Nanobody replacements against a TetR-family regulator from Azospirillum

The surface covered by the nanobody was mostly helical, with a patch of leucine, alanine and valine bordered by polar and charged side chains. It belonged to a putative TetR-family transcriptional regulator from Azospirillum.

Target sequence: MPAGTSVRRTAILTIAGRAFLRQGYADASMDGIAAEVGGSKSTLYRYFPSKAALFAAYVEEIGTLTWSALAAVQVEEKGTEAVLEDTARAYLDLILSPSALAVTRLVMAETGRFPEIGRIFYERGIRRAESQIAAILQRLAERSDVPGWNFLALPGAAAHFRALCEAGLHEKCLWGVYESASPEDVGSVAQQAVARFLRGCLGQIYL

Starting nanobody: QVQLQESGGGLVQAGGSLRLSCAASGNIASINLMGWYRQAPGKEREFVAAISSSGRTFYADSVKGRFTISRDNAKNTVYLQMNSLKPEDTAVYYCASGADIYWGQGTQVTVSS

Folding the sequences together gives this model.
């Protein structure tokens, strides 16, 4: 097996992603993807034994650079609000990207017919994002001597943070009310999400 | 389709500098996150740096303070300025995009002691 991400595997994922987004999950075929990649069908199946496996790898790949970048943030070097804002902006940039919006719409449209793509998107997209956010919240909670920071690591906190980021702007982009999000709108939403998240966490102590 | 082409690699002595370029064949303004990975022989590919469309930057701890990522959307190019190079920076450097899953062919950087 090639070390890390191979050029061949990456080429397959790029072509597969285009096929899924252009044709939908139902109509994209392993045969069609193999033909476009070039080489034998058996080579494609050696990398990805099924269409579901290929789709799962595609969904996971979409977020990889974002989570690499966020994992590199040194929480000790920034204030809690700044780290959370970096996280919110990076998450919004990911889910508002053309590919992520298109995959989300595809899954929403087809998961009733193909439950496997709904489960894949939930596990490799949504739960992965929550896990990555939870890791950041845990690192912030561990460094802090500020009262109330333990609530950053409570069960459900990452899901609430994610939901606050998604409120409003993301939905408008999903339904096509906006063609794209401006950097200004992204910044405003990120700042509001962080402020409300922190107020909610700290308010538990005094309310 | 966006194709990424790295350039600017080469041989340099420790303490020296190099500037890598990643030219894109398509419009990168809609690609929110662009970045660099590197892979040394026998090692796994590791994250180096990333930059968002709004200019926010992220760096691996091993390169922070020495490397600077920048982005010129008008020229469809991402840059990695590498200063104070060390032998452990020797690797093939790959340009990568975020959610659109584009990777370059790589450019070799070799830092001699």
């Amino acid at each position: 097996m090639p070390a890390g991400t191979s050029v061949r595997r990456t080429a397959i994922l790029t072509i597969a992603g285009r096929a899924f987004l252009r044709q939908g999950y139902a109509d994209a075929s392993m045969d069609g993807i193999a033909a476009e990649v070039g080489g034998s069908k058996s080579t494609l199946y050696r990398y990805f034994p099924s269409k579901a496996a290929l789709f799962a790898a595609y969904v996971e790949e979409i977020g990889t650079l974002t989570w690499s970048a966020l994992a590199a943030v040194q929480v000790e070097e920034k204030g809690t609000e700044a780290v959370l804002e970096d996280t919110a902006r990076a998450y919004l940039d990911l889910i508002l990207s053309p590919s992520a919006l298109a995959v989300t719409r595809l899954v929403m449209a087809e998961t009733g017919r193909f439950p496997e793509i709904g489960r894949i998107f939930y596990e490799r997209g949504i739960r992965r994002a929550e896990s990555q956010i939870a890791a950041i919240l845990q690192r912030l909670a561990e460094r802090s001597d500020v009262p109330g920071w333990n609530f950053l690591a409570l069960p459900g906190a990452a899901a609430h943070f994610r939901a606050l980021c998604e409120a409003g702007l993301h939905e408008k982009c999903l339904w096509g009310v906006y063609e794209s999000a401006s950097p200004e709108d992204v910044g405003s939403v990120a700042q509001q999400a962080v402020a409300r998240f922190l107020r909610g966490c700290l308010g538990q102590i005094y309310l | 389709q966006v194709q990424l082409q790295e350039s600017g690699g080469g041989l340099v002595q420790a303490g020296g500098s190099l500037r890598l370029s990643c030219a894109a064949s398509g419009n990168i303004a809609s690609i929110n996150l662009m970045g660099w990975y590197r892979q040394a022989p026998g090692k796994e590919r590791e994250f180096v740096a990333a930059i968002s469309s709004s200019g926010r930057t992220f760096y691996a701890d091993s390169v922070k303070g020495r490397f600077t990522i920048s982005r010129d959307n008008a020229k469809n190019t991402v840059y990695l300025q590498m200063n104070s190079l060390k032998p452990e920076d020797t690797a093939v450097y790959y340009c990568a995009s975020g959610a659109d899953i584009y990777w370059g062919q790589g450019t070799q950087v070799t830092v001699s002691s």

Every structure and effect described here was computed by a predictive model, and none was measured. Residues are numbered sequentially along each chain, without an antibody numbering scheme. Each candidate was compared with the working design, meaning the best one so far, initially the starting nanobody.

1. After F58Y, the binder was predicted to hold the target about as tightly as the working design did. Phe58, in CDR2, lay against target Ala69 and Val73, and tyrosine kept both contacts. The shared ring apparently did the work, with no evident benefit from the hydroxyl, and Phe58 stayed.

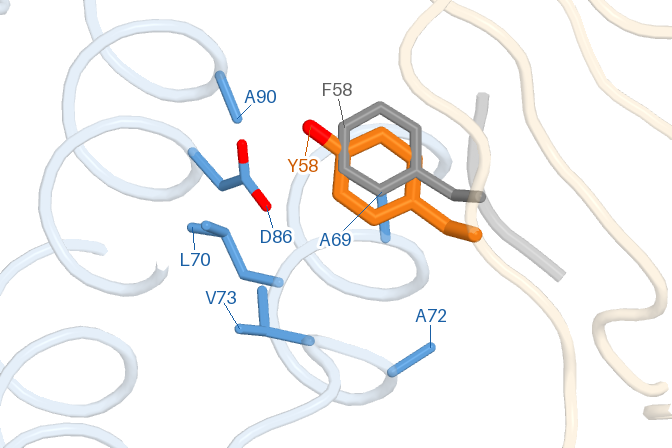
F58Y beside target Ala69 and Val73, with the old side chain gray, the new one orange and target residues blue. These views use one predicted model apiece and draw its polar contacts as dashes; the text counts only contacts that most of the models share.

2. After G35R, the binder was expected to bind far more loosely. Gly35, in CDR1, had only grazed target Leu65, and the arginine variant could not be placed reliably on the target. A long, charged side chain probably found neither room nor a partner beside that leucine.

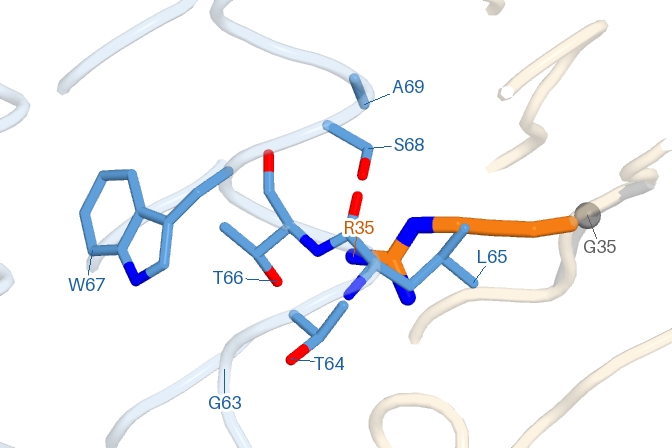
G35R laid onto the earlier design's pose, near target Thr64, Leu65 and Ser68.

3. The modelled outcome of G98Y was a greatly destabilized complex. Gly98, in CDR3, had lightly touched target Ile62 and Leu65, whereas tyrosine reached target Asp93, Leu94 and Ser97. The added packing did not explain the loss. Glycine may have allowed a loop shape or close approach that tyrosine could not.

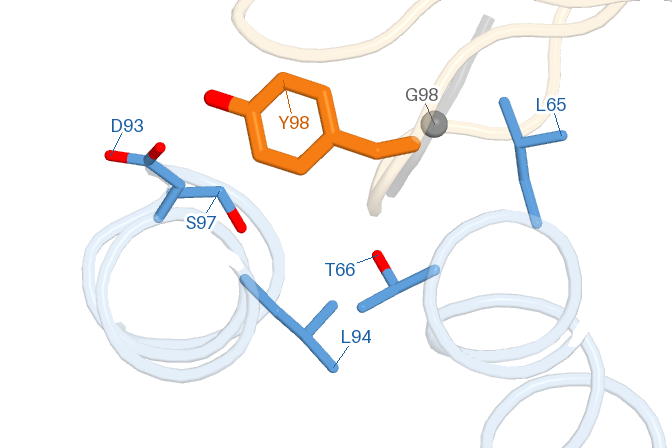
G98Y with target Leu65, Asp93, Leu94 and Ser97.

4. Once G98K was introduced, the nanobody became a much weaker binder in the prediction. Lysine exchanged glycine's light contacts for a hydrogen bond to the backbone of target Asp93. A flexible, charged chain thus fared poorly too, suggesting that the trouble lay in giving up glycine.

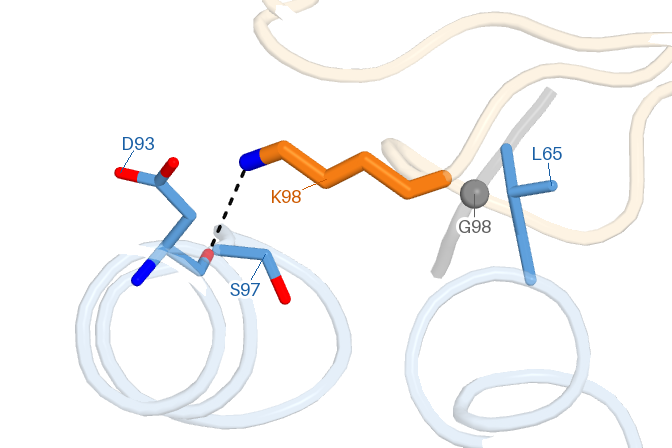
G98K with target Leu65, Asp93 and Ser97.

5. After G98W, the binder's computed hold was far looser than the working design's. Tryptophan rested against target Leu65, which glycine had only brushed, and ordinarily a large ring suits leucine. Three different large side chains had now been costly here, pointing to limited space or a backbone requirement.

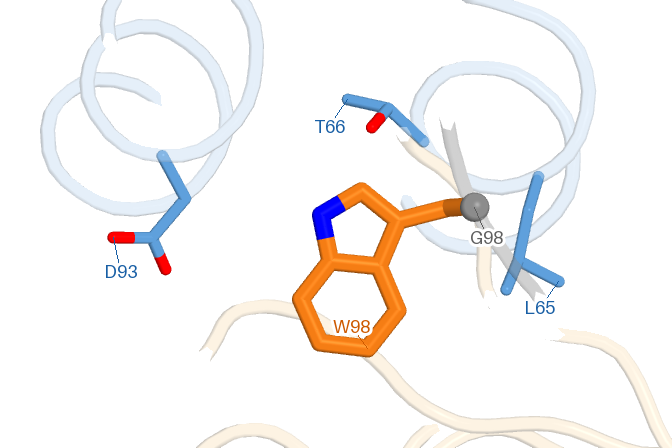
G98W with target Leu65, Thr66 and Asp93.

6. After S30R/G35S, binding was predicted to be far looser. These CDR1 positions had made only glancing contacts, Ser30 with target Pro98 and Gly35 with target Leu65, and the candidate had no dependable bound arrangement. The earlier G35R result cast suspicion on position 35, but the two replacements were not separated.

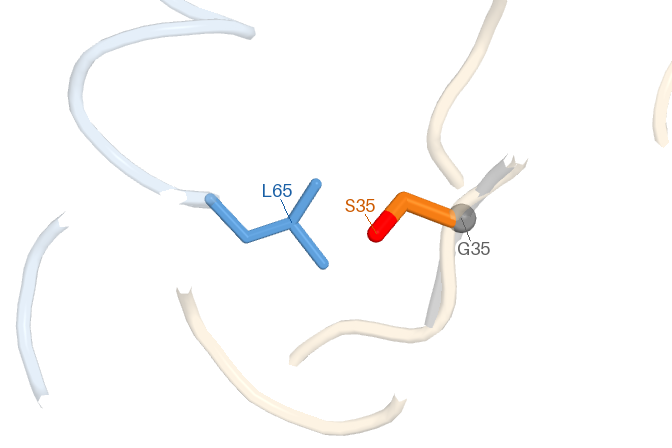
G35S laid onto the earlier design's pose, beside target Leu65.

7. L33H destabilized the modelled complex. Leu33, in CDR1, had packed against target Leu65 and Thr66. Histidine kept the first contact but traded the second for target Asp93, while binder Asn32 lost its packing on that aspartate. The polar ring was probably a poorer cover for this largely nonpolar spot.

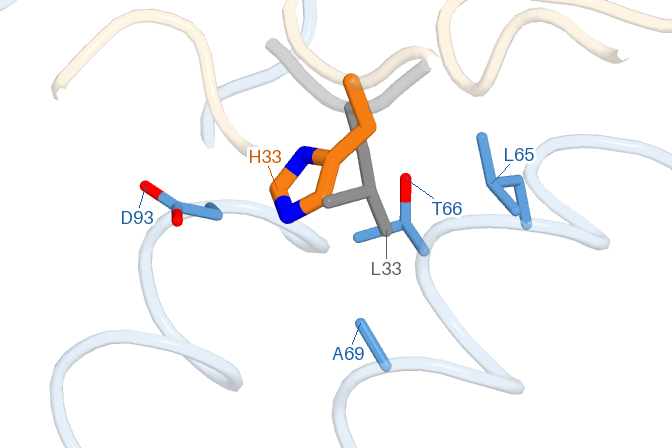
L33H with target Leu65, Thr66 and Asp93.

8. Once S30G/D100Q was introduced, the nanobody became a tighter predicted binder, and both replacements entered the working design. In CDR1, Gly30 skimmed target Pro98 as serine had. In CDR3, Gln100 gave up the hydrogen bond from Asp100 to target Ser99 and made no lasting contact. Elsewhere, framework Tyr37 gained a hydrogen bond to the backbone of target Thr64, but that bond had also appeared with F58Y and L33H without improvement. The contacts therefore left the gain unexplained. Greater loop freedom or removal of a negative charge might have helped, and neither replacement could be credited alone.

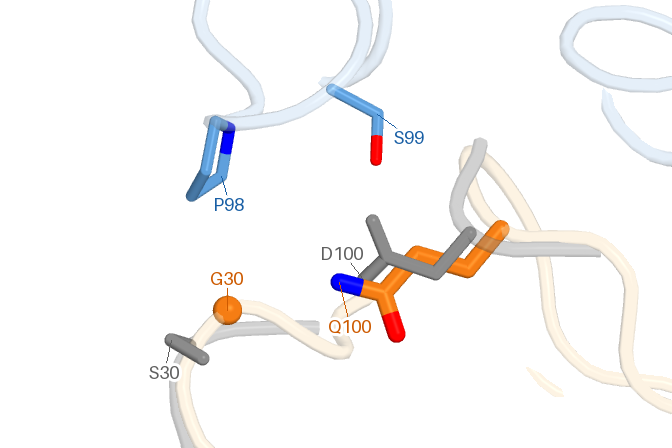
D100Q and S30G with target Pro98 and Ser99.

9. After A99M, the binder was predicted to hold on more loosely than the new working design. Ala99, in CDR3, had scarcely met target Ser99, while methionine leaned on target Ser97. A long hydrophobic chain probably gained too little from a small polar partner to repay the cost of accommodating it.

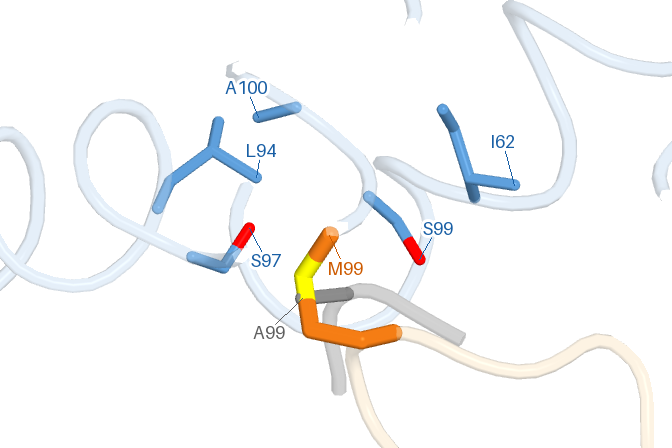
A99M with target Leu94, Ser97 and Ser99.

10. After F58G/S97L, the binder was expected to bind much more loosely. Removing the CDR2 ring erased its packing on target Ala69 and Val73, leaving a faint contact with target Ala72. In CDR3, Leu97 made no more of target Leu65 than serine had. The missing ring was the more evident cause, although the leucine could also have contributed.

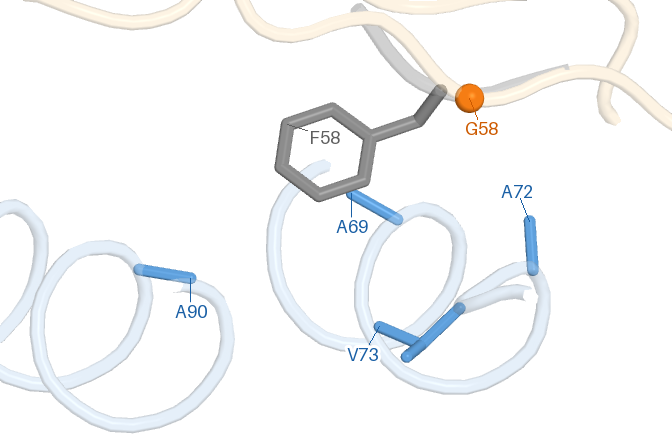
F58G with target Ala69, Ala72 and Val73.

11. The computed outcome of A50K/I101A was a severely destabilized complex, for which no reliable arrangement emerged. Ala50, in CDR2, had just reached target Leu65 and Ala69. Ile101, in CDR3, had nestled against target Leu13, Tyr58 and Glu61, with its backbone hydrogen-bonded to target Thr14. Either a charge beside the nonpolar patch or the loss of isoleucine's bulk could have been responsible.

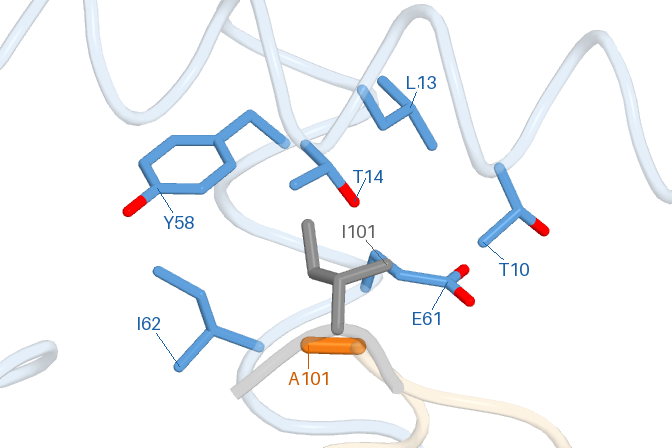
I101A laid onto the earlier design's pose, among target Leu13, Thr14, Tyr58 and Glu61.

12. Once F58W/A99L was introduced, the nanobody became a weaker binder in the model. Trp58 retained target Ala69 and Val73 and added Ala90. Binder Leu99 met target Pro98 and made a backbone hydrogen bond to target Ser99. These extra contacts did not account for the decline, though it echoed the earlier enlargement of Ala99, and tryptophan's own effect remained unknown.

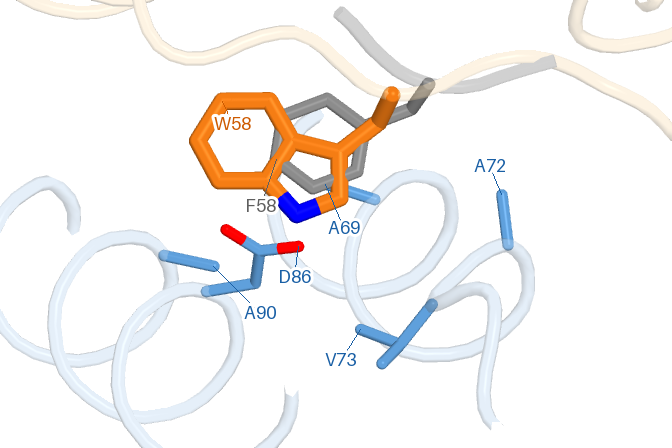
F58W with target Ala69, Val73 and Ala90.

13. After G35W/G98N, the binder's predicted grip was far looser than the working design's. Both glycines had sat at the edge of target Leu65, and without them the nanobody could not be positioned with confidence. The result fitted a need for glycine at either or both sites without distinguishing between them.

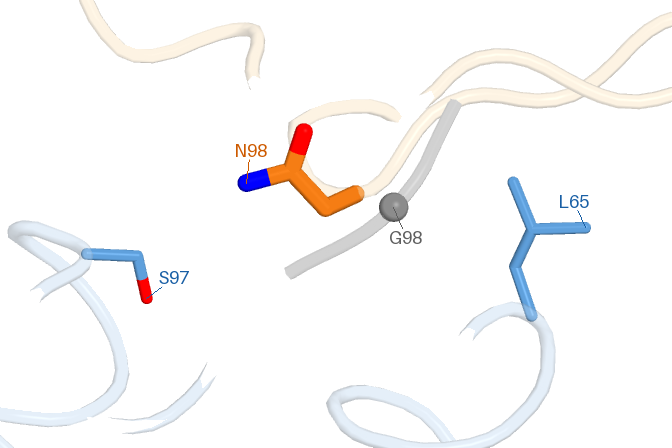
G98N laid onto the earlier design's pose, near target Leu65 and Ser97.

14. After R56Y/F58I, binding was expected to loosen. Arg56, in CDR2, had formed a salt bridge with target Asp86 despite lying close to the like charge of target Arg89. Tyrosine removed both the attraction and the repulsion, packing on target Arg89 and Ala90 and hydrogen-bonding to the latter's backbone. Binder Ile58 still covered target Ala69 and Val73 and added Ala72. The lost salt bridge was a plausible cause, but so was the loss of the flat ring at position 58.

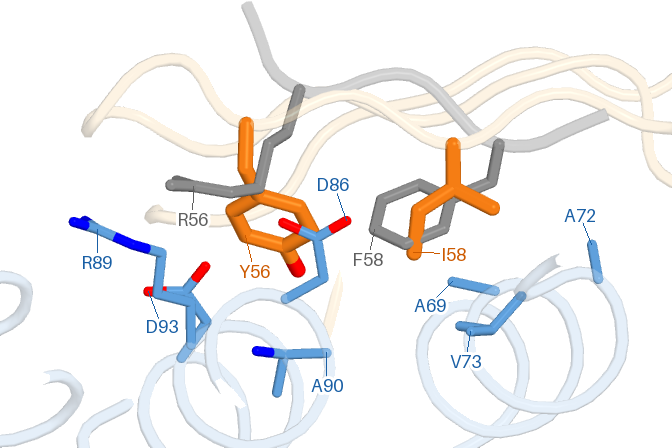
R56Y/F58I with target Ala69, Val73, Asp86, Arg89 and Ala90.

15. S52T stabilized the predicted complex and was carried into the working design. Ser52, in CDR2, had no consistent target contact, whereas threonine, larger by one methyl group, packed against target Arg89 and Ala90. The binder also shifted, bringing Ile31 of CDR1 onto target Asp93, Leu96 and Ala181. Binder Asn32 and Lys64 lost their packing on target Asp93 and Gln74, respectively. The methyl group probably filled a small gap, and some of the benefit may have come from the new seating of CDR1.

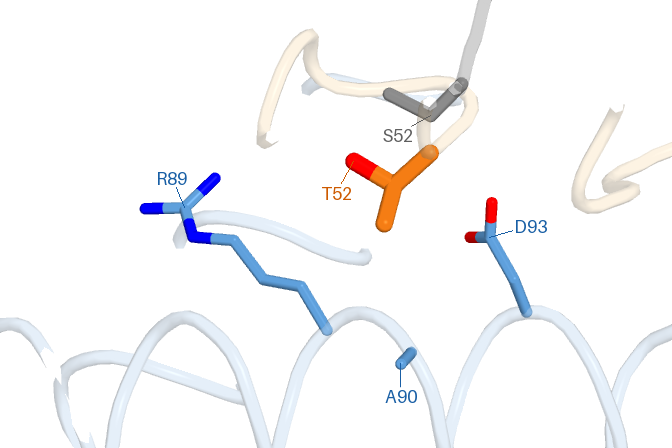
S52T with target Arg89, Ala90 and Asp93.

16. Once I101H was introduced, predicted binding was neither tighter nor weaker. Ile101 had packed against target Leu13, Thr14, Tyr58 and Glu61. Histidine instead hydrogen-bonded to Glu61 and lay against it and target Thr64, while binder Ala99 gained a backbone hydrogen bond to target Ser99. Polar bonding seemed to offset the lost hydrophobic packing, and the working design kept isoleucine.

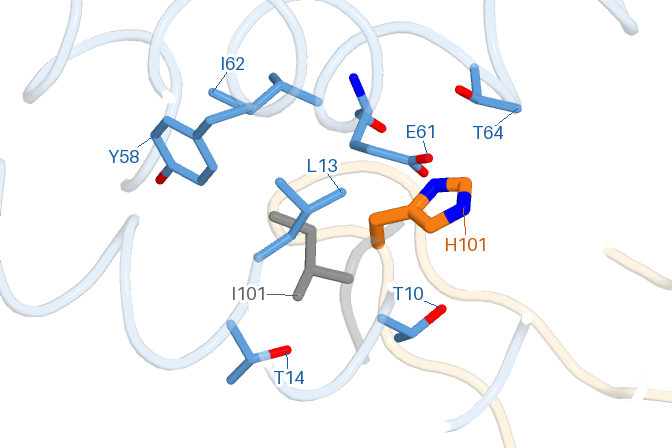
I101H with target Leu13, Tyr58, Glu61 and Thr64.

17. After G35S/R56K, the binder was computed to hold on far more loosely than the working design. Arg56 had by then formed salt bridges with target Glu85 and Asp86 and a hydrogen bond to the backbone of target Ala82. Lysine preserved the charge, yet no trustworthy placement was found. Both candidates containing G35S had now behaved this way, implicating serine beside target Leu65 without clearing the lysine.

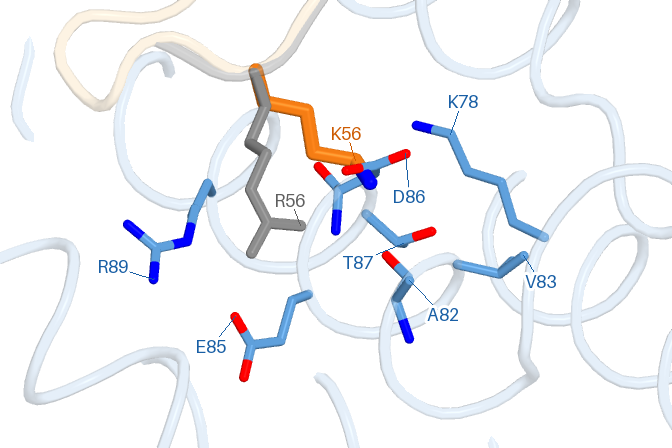
R56K laid onto the earlier design's pose, near target Ala82, Glu85, Asp86 and Arg89.

18. After A50F, the binder was predicted to bind far more loosely. Ala50 rested directly on target Leu65 in the working design, and the phenylalanine variant had no convincing bound position. Its hydrophobic character should have suited leucine, so size was the likelier problem, as it may also have been with lysine here.

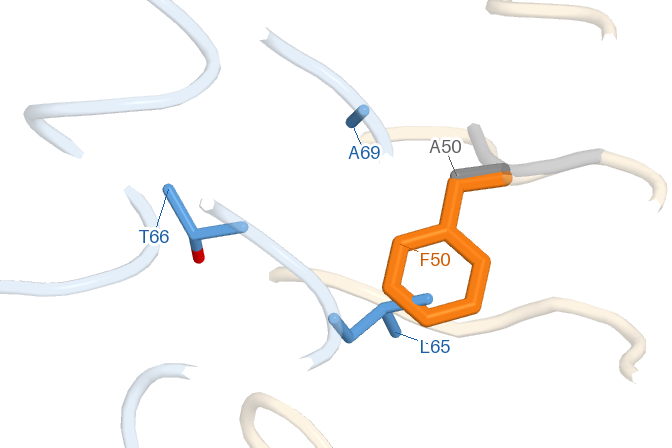
A50F laid onto the earlier design's pose, beside target Leu65, Thr66 and Ala69.

The best design overall was candidate 15, which carried S30G/S52T/D100Q. Its interface was modelled with confidence, and it was predicted to bind more tightly than the starting nanobody.

Final sequence: QVQLQESGGGLVQAGGSLRLSCAASGNIAGINLMGWYRQAPGKEREFVAAITSSGRTFYADSVKGRFTISRDNAKNTVYLQMNSLKPEDTAVYYCASGAQIYWGQGTQVTVSS

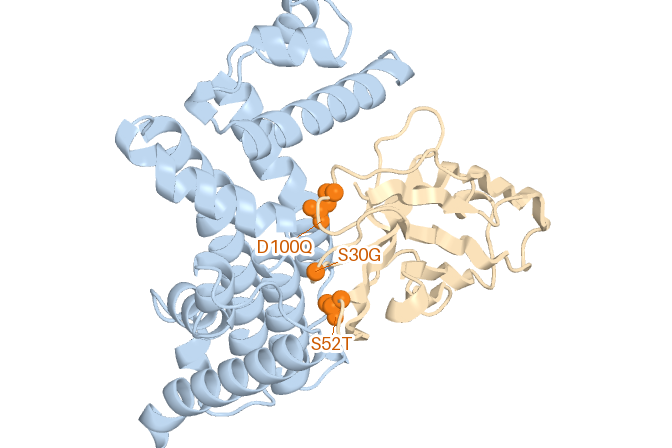
The whole final complex, with the target pale blue, the binder pale orange and the side chains changed by S30G/S52T/D100Q as orange spheres.

The predictions favored a close, hydrophobic fit over target Leu65, Ala69 and Val73, supplied by binder Leu33, framework Tyr37 and Phe47, and phenylalanine or tyrosine at position 58. In CDR2, they favored threonine at 52 against target Arg89 and Ala90, and retention of Arg56 opposite target Glu85 and Asp86. Near target Glu61, binder position 101 accepted either isoleucine's packing or histidine's hydrogen bond. Binder Gly30 and Gln100 were supported only as a pair.

They disfavored histidine at binder position 33 and, above all, added bulk around target Leu65. Every candidate that replaced binder Gly35, Ala50 or Gly98 was predicted to bind far more weakly, and those that enlarged Ala99 also lost ground. These lightly touching residues were best left small, probably because they let the rest of the binder sit close to the target.